A negatively charged aspartate, set on a helix among hydrophobic isoleucines, marks this site on a DUF4258 domain-containing protein from Methanocella conradii. The sequence shown may be just one domain of that protein, and the binder is an antibody Fv. Every structure and binding effect described here is calculated, not measured.

Target: MSKKPRISVGHIKKLIKDGRVEFNEHGLYRSIQRNITIDQAIYTIMNGELIEKNENITPYPTAKFRCEIDGKMLIVHITQSRFYIVIRTVYWES

Starting design: VH: EVKLVESGGGLVKPGGSLKLSCAASGFTLKSNYMSWVRQTADKRLEWVASITPLGFAFYSGSVKGRFTISRDIARNILYLQMSSLRSEDTAMYYCARAEGNLYAMDHWGQGTLVTVSS VL: DVVVTQTPLSLPVSLGDQASISCRSSEVPLSKERSLLVEWYLQKPGQSPKLLIYKLSDRYPGVPDRFSGSGSGTDFTLKISRVEAEDLGVYYCFDRFFSRSKFGGGTKLEIK

Binder residues carry H: for the heavy chain or L: for the light chain, and target residues have no prefix. Numbering is sequential along each chain. Each mutant is made from, and compared with, the parent, meaning the best design so far.

In the starting model, CDR-H2 covers Ile16, Val21, Asp39 and Ile42, while CDR-H3 reaches Asn35 and Ile38. The light chain lies along the stretch from Glu22 to Ile32.

## Mutant 1

Q: What does L:L30P do in CDR-L1?

A: It is predicted to weaken binding, and the parent stays. L:Leu30 only grazes Glu25, yet with proline the model cannot place the binder reliably. Proline restricts the backbone and lacks an amide hydrogen, so it may disturb the loop's shape.

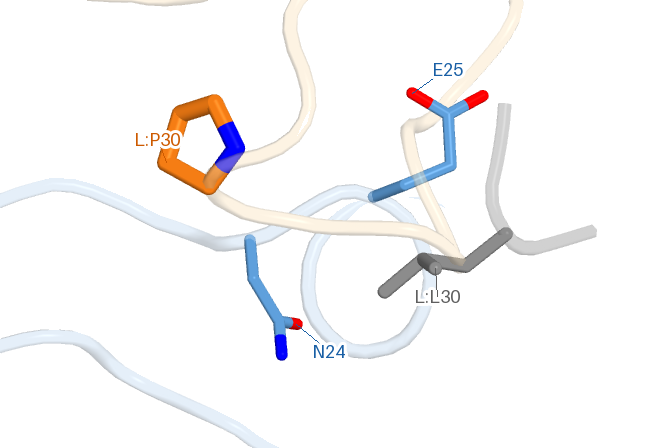
L:L30P near Asn24 and Glu25, with the old side chain gray, the new one orange and target residues blue. Dashes in these pictures mark polar contacts in a single prediction; the description keeps to bonds found in a majority of the models.

## Mutant 2

Q: How does L:E33D, also in CDR-L1, fare?

A: The calculation disfavors it, so it is dropped. L:Glu33 rests against Tyr29. In a shifted pose, the shorter aspartate lies against Asn24 and Glu25 and hydrogen-bonds to the Glu25 backbone, bringing two negative charges close together. That repulsion probably costs something, as may the lost salt bridge from L:Arg34 to Glu25.

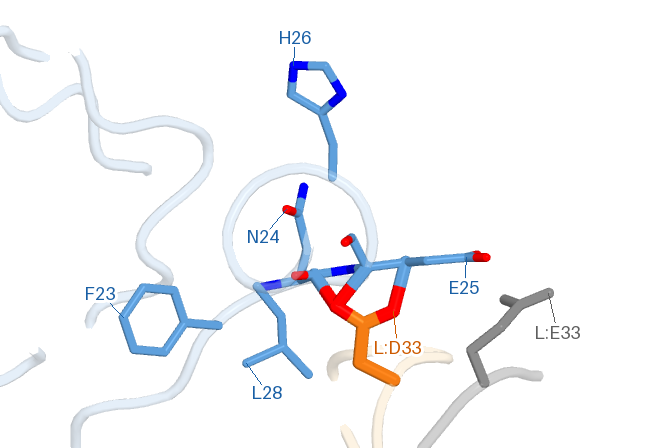
L:E33D with the target stretch from Phe23 to His26, and Leu28.

## Mutant 3

Q: What follows from combining H:Y103P, L:L30I and L:F97I?

A: The combination is inferior by the score and is not kept. In CDR-H3, H:Tyr103 packs against Ile38 and hydrogen-bonds to its backbone, whereas proline hardly reaches it. In CDR-L3, L:Phe97 covers Asn24, Glu25 and Leu28, but isoleucine makes no lasting contact. The binder shifts, and L:Ile30 meets Tyr84. Both lost rings are plausible causes, though neither is tested alone here.

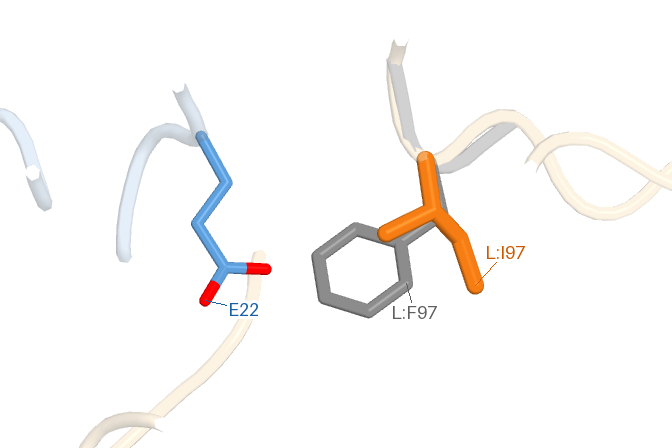
L:F97I with Glu22.

## Mutant 4

Q: What happens with H:F58Y, L:L37P and L:F97W together?

A: They are predicted to be strongly deleterious, and the parent stands. In the parent, H:Phe58 lies on Val21 and Ile38, L:Leu37 on Leu28 and Ile32, and L:Phe97 on Asn24, Glu25 and Leu28. The mutant has no dependable pose. An added hydroxyl, a constrained backbone or a larger ring could each upset this largely hydrophobic packing.

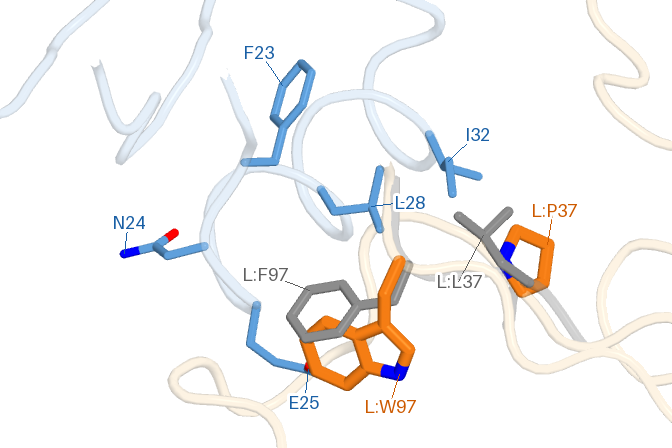
L:F97W and L:L37P with Phe23, Asn24, Glu25, Leu28 and Ile32.

## Mutant 5

Q: How do H:P53R, H:L54Q and L:F98Y compare with the parent?

A: This mutant is far inferior by the score and is discarded. In CDR-H2, H:Pro53 brushes Asp39, and H:Leu54 holds it through packing and a backbone hydrogen bond. L:Phe98 sits against Phe23 and Ile38. All three replacements add polarity, which may suit these close-packed positions poorly, but the mutant's placement is too uncertain to single one out.

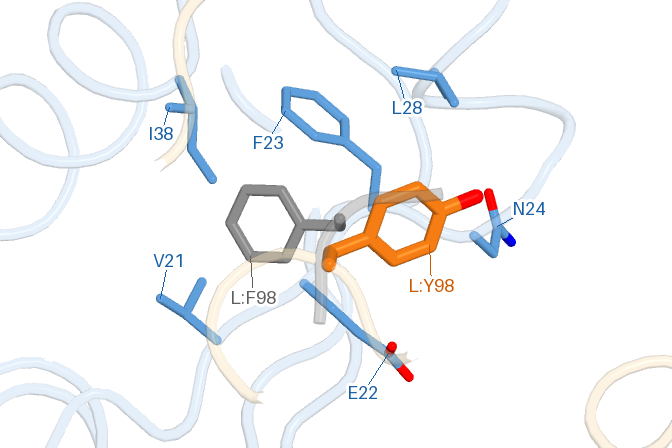
L:F98Y with Val21 through Asn24, Leu28 and Ile38.

## Mutant 6

Q: What is the effect of H:F56Y in CDR-H2?

A: It is predicted to strengthen binding, and the mutant becomes the parent. Tyrosine keeps the ring's packing against Ile16 and Ile42. Elsewhere, H:Lys64 moves its hydrogen bond from the backbone of Asp18 to that of Gly19, H:Asn101 releases Asn35, and L:Arg100 loses its salt bridge with Glu22. The hydroxyl has no evident partner, so the contacts leave the gain unexplained.

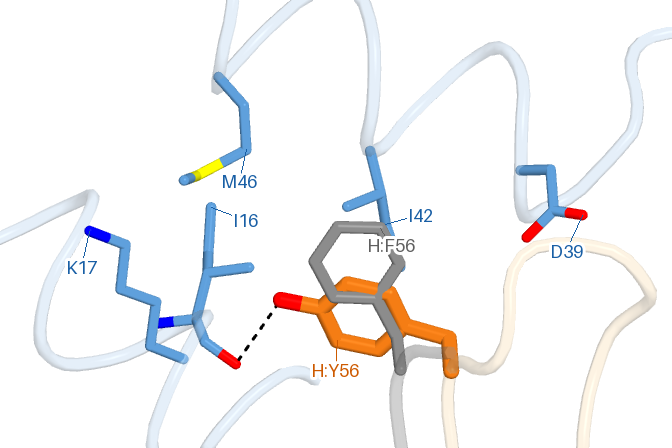
H:F56Y with Ile16, Lys17, Asp39, Ile42 and Met46.

## Mutant 7

Q: What comes of H:Y103L, L:S35G and L:S99V?

A: The calculation favors the set, and all three carry forward. H:Leu103 keeps tyrosine's packing against Ile32 and Ile38 but gives up the hydrogen bond to the Ile38 backbone, which H:Tyr33 now makes. H:Asn101 gains hydrogen bonds to the backbones of Ser31 and Ile36. L:Val99 loses serine's bond to Glu22, and neither residue at L:35 holds the target. The smaller leucine may let CDR-H3 settle closer, but the credit belongs to the group.

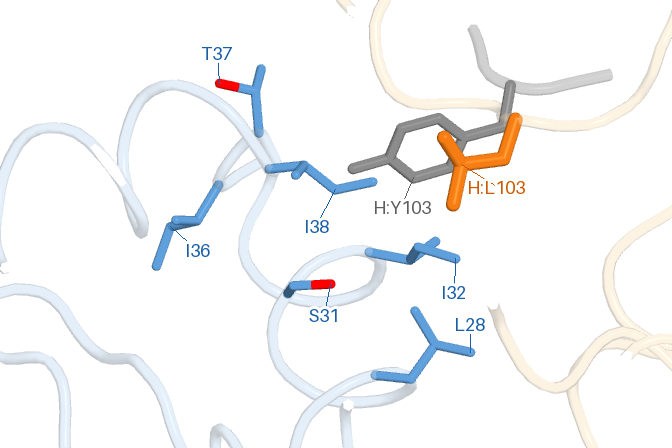
H:Y103L with Leu28, Ser31, Ile32, Ile36, Thr37 and Ile38.

## Mutant 8

Q: Where does L:L36Q in CDR-L1 leave the design?

A: It is predicted to be neutral, so leucine stays. Glutamine lies against Tyr29 as leucine does, probably because its methylene groups can also rest on a ring. The salt bridge from L:Arg100 to Glu22, which comes and goes between models, is lost with no apparent penalty.

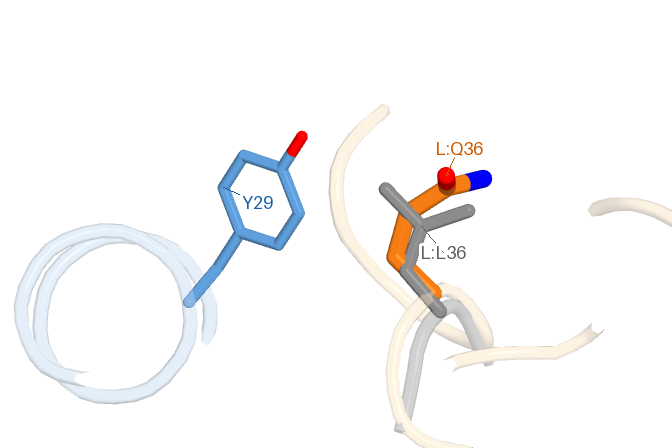
L:L36Q with Tyr29.

## Mutant 9

Q: What does L:R96N do in CDR-L3?

A: It is predicted to be beneficial and gives the new parent. Both arginine and asparagine only skim Leu28. Neighboring L:Phe97 gains packing against Leu28, and H:Phe58 against Gly19, while H:Tyr33 and H:Leu103 lose their contacts with Ile38 and L:Arg100 its salt bridge. The effect seems indirect: removing a long, charged side chain may help the adjacent ring seat itself.

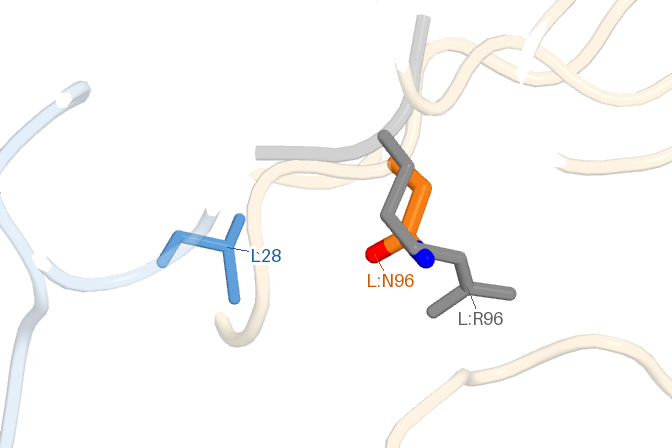
L:R96N with Leu28.

## Mutant 10

Q: What if H:Y56F, L:G35S and L:V99S restore three starting residues?

A: Binding is predicted to weaken, and the parent is retained. L:Ser99 regains its hydrogen bond to Glu22, L:Arg100 its salt bridge, and L:Ser35 stays clear of the target. H:Phe56 keeps Ile42 but trades Ile16 for Gly19 and Val21, both of which H:Phe58 loses. L:Leu30 also loses a backbone hydrogen bond to Glu25. The result agrees with mutant 6 and suggests that bonds to Glu22 do not offset these losses.

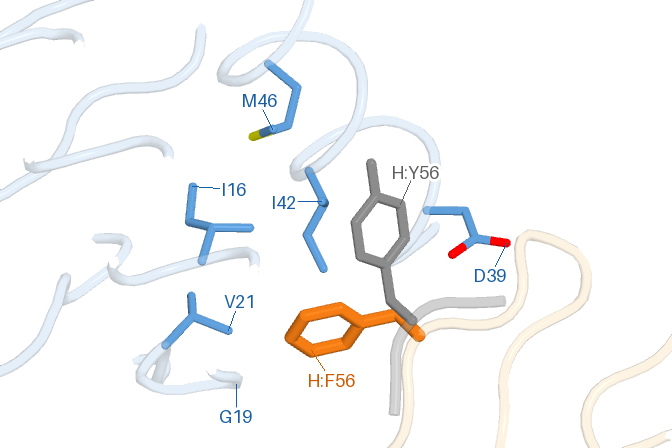
H:Y56F with Ile16, Gly19, Val21, Asp39, Ile42 and Met46.

## Mutant 11

Q: How does H:G100N in CDR-H3 turn out?

A: The score is essentially unchanged, and glycine remains. H:Gly100 has no persistent target contact, and asparagine just brushes Thr37. There appears to be room for a side chain here, but little for this one to hold.

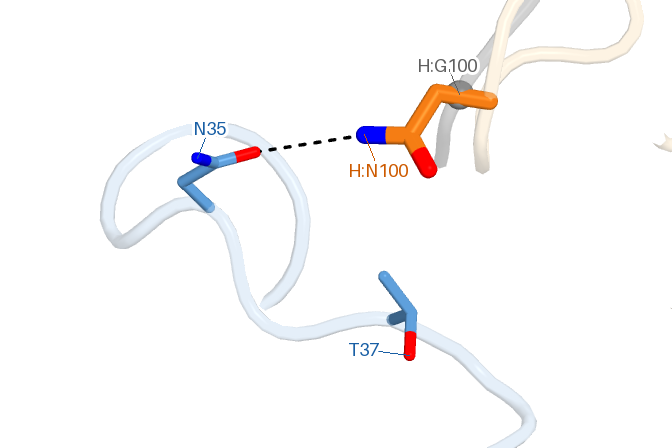
H:G100N with Asn35 and Thr37.

## Mutant 12

Q: What is the result of H:A57V in CDR-H2?

A: The calculation has no real preference, so the parent stays. Alanine and valine both make only glancing contact with Gly19, suggesting that the extra bulk buries little target surface. H:Phe58 loses its packing against Ile38 without a clear cost.

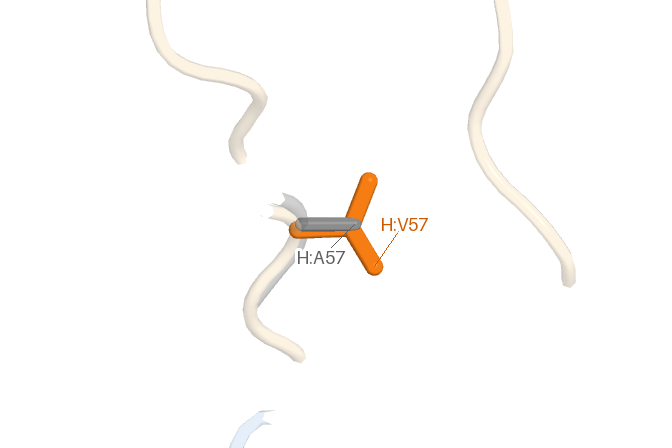
H:A57V, with no target residue near enough to be drawn.

## Mutant 13

Q: How does H:T52Q in CDR-H2 perform?

A: It is predicted to weaken binding greatly and is rejected. H:Thr52 both packs against Asp39 and hydrogen-bonds to it. With glutamine, no trustworthy pose emerges. Glutamine can donate hydrogen bonds too, so its length is the likely problem: threonine holds its hydroxyl near the backbone, where an amide on a longer chain may overshoot.

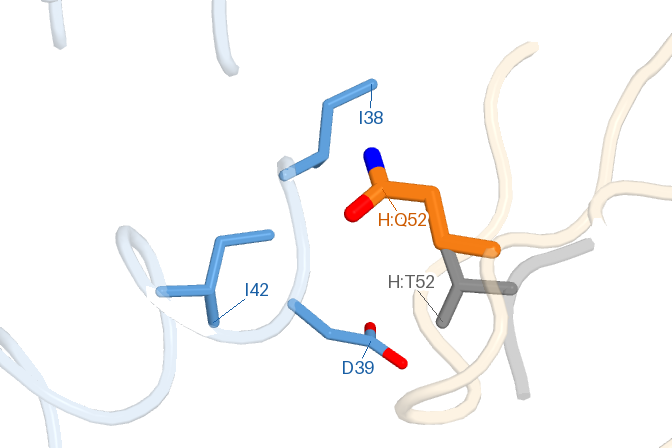
H:T52Q with Ile38, Asp39 and Ile42.

## Mutant 14

Q: What does H:A104G bring to CDR-H3?

A: Its predicted effect is neutral, and alanine is kept. Neither residue engages the target consistently. Adjacent H:Leu103 picks up packing against Ile32, perhaps through added loop flexibility, but with no net advantage.

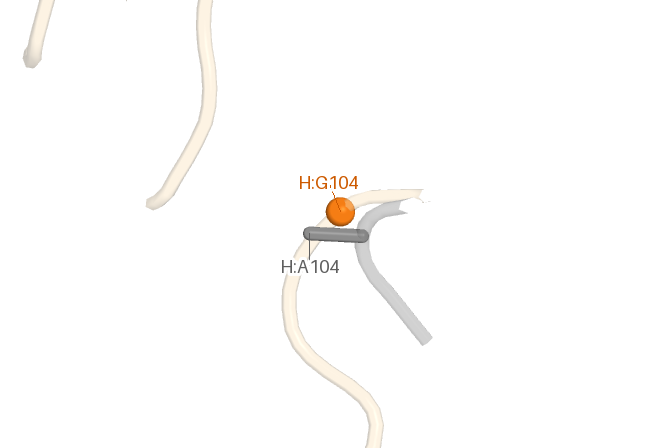
H:A104G, with no target residue within drawing distance.

## Mutant 15

Q: What follows from L:F97R in CDR-L3?

A: The calculation strongly disfavors it, and phenylalanine stays. The ring spans Asn24, Glu25 and Leu28, while arginine finds no stable partner, even with an acid in that patch. The pose shifts: H:Tyr33 bonds to the Asp39 backbone and H:Tyr56 reaches Met46, but L:Glu33 loses its hydrogen bond to His26. Together with mutants 3 and 4, this suggests a need for a flat, nonpolar side chain of phenylalanine's size.

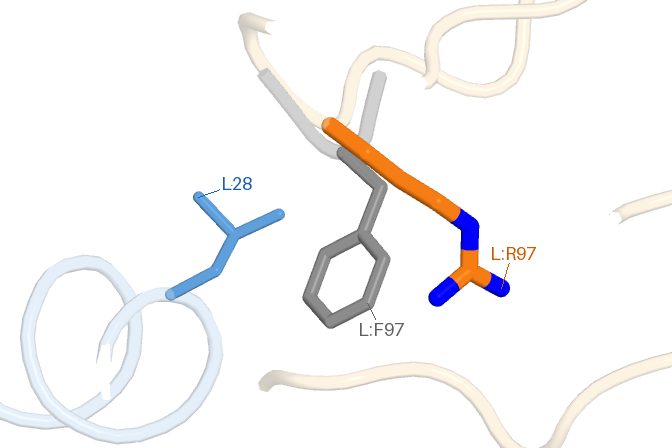
L:F97R with Leu28.

## Mutant 16

Q: How do H:Y56Q, H:N101D and L:N96E fare together?

A: They are predicted to be highly deleterious, and none is adopted. The binder takes a different pose. H:Gln56 hydrogen-bonds to Asp39 and touches Ile42 and Tyr43, but leaves Ile16. H:Asp101 keeps only the packing against Thr37, losing Ile32 and the bonds to the Ser31 and Ile36 backbones. L:Glu96 loses the faint contact with Leu28. Aspartate's side chain cannot donate to backbone carbonyls as asparagine's can, which may be one of several causes.

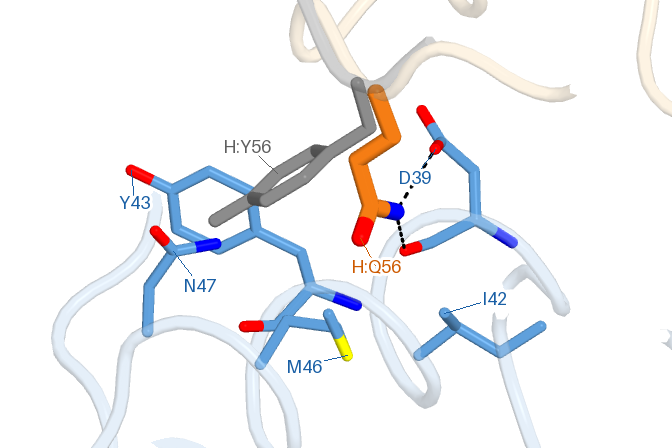
H:Y56Q with Asp39, Ile42, Tyr43, Met46 and Asn47.

## Mutant 17

Q: What happens with H:L54Y, L:S31Y and L:L36I?

A: The mutant is much inferior by the score, and the parent stands. H:Tyr54 preserves leucine's hold on Asp39 and adds Tyr43, and L:Ile36 still meets Tyr29. L:Ser31 hydrogen-bonds to Glu25 through both backbone and side chain, whereas tyrosine merely packs there. L:Leu30 loses its packing on Glu25, L:Glu33 its bond to His26, and H:Phe58 its contact with Val21, although the L:Arg100 salt bridge returns. Crowding in CDR-L1 is a plausible cause, but no mutation is isolated.

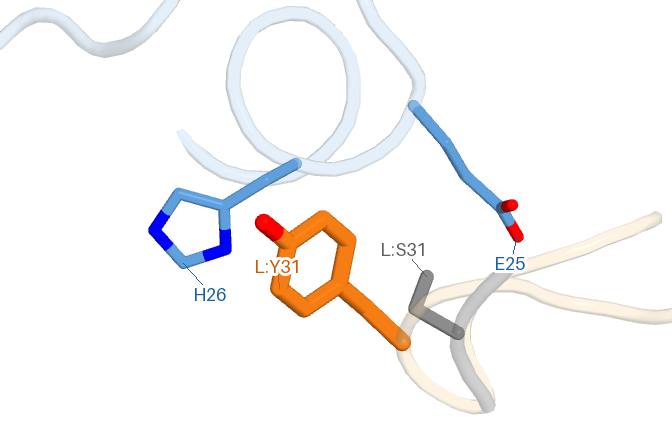
L:S31Y with Glu25 and His26.

## What the predictions favor

The best design is mutant 9, which carries H:F56Y, H:Y103L, L:S35G, L:R96N and L:S99V. It is far superior to the start by the score, and its modelled interface is confident.

Final design: VH: EVKLVESGGGLVKPGGSLKLSCAASGFTLKSNYMSWVRQTADKRLEWVASITPLGYAFYSGSVKGRFTISRDIARNILYLQMSSLRSEDTAMYYCARAEGNLLAMDHWGQGTLVTVSS VL: DVVVTQTPLSLPVSLGDQASISCRSSEVPLSKERGLLVEWYLQKPGQSPKLLIYKLSDRYPGVPDRFSGSGSGTDFTLKISRVEAEDLGVYYCFDNFFVRSKFGGGTKLEIK

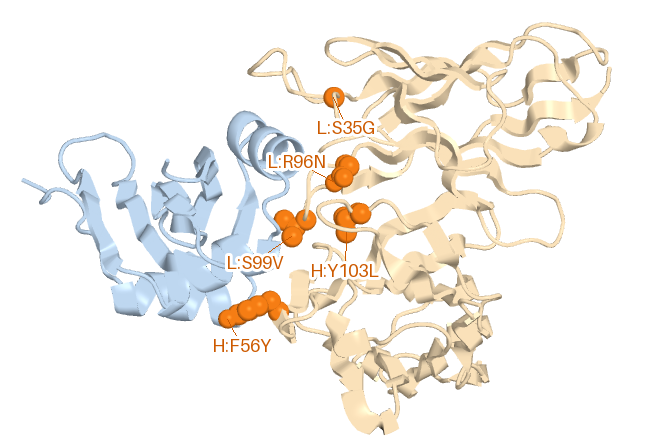
The final complex, with the target pale blue, the binder pale orange and side chains that differ from the start as orange spheres.

The predictions favor compact hydrogen-bonding residues at the polar anchors. H:Thr52 and the H:Leu54 backbone hold Asp39, L:Ser31 and the L:Leu30 backbone hold Glu25, and H:Asn101 meets the backbones of Ser31 and Ile36. The longer acid, glutamate, is preferred at L:33 beside His26 and Tyr29.

Between these anchors, the models favor rings and hydrophobic packing: H:Tyr56 on Ile16 and Ile42, H:Phe58 and L:Phe98 around Val21 and Ile38, L:Phe97 over Asn24, Glu25 and Leu28, and L:Leu37 on Leu28 and Ile32. Asparagine is preferred to arginine at L:96. Positions L:36, H:57, H:100 and H:104 tolerate the single changes tried, and the salt bridge to Glu22 appears dispensable.

The calculations argue against glutamine at H:52, proline at L:30, an aspartate at L:33 that crowds Glu25, and arginine in place of the ring at L:97.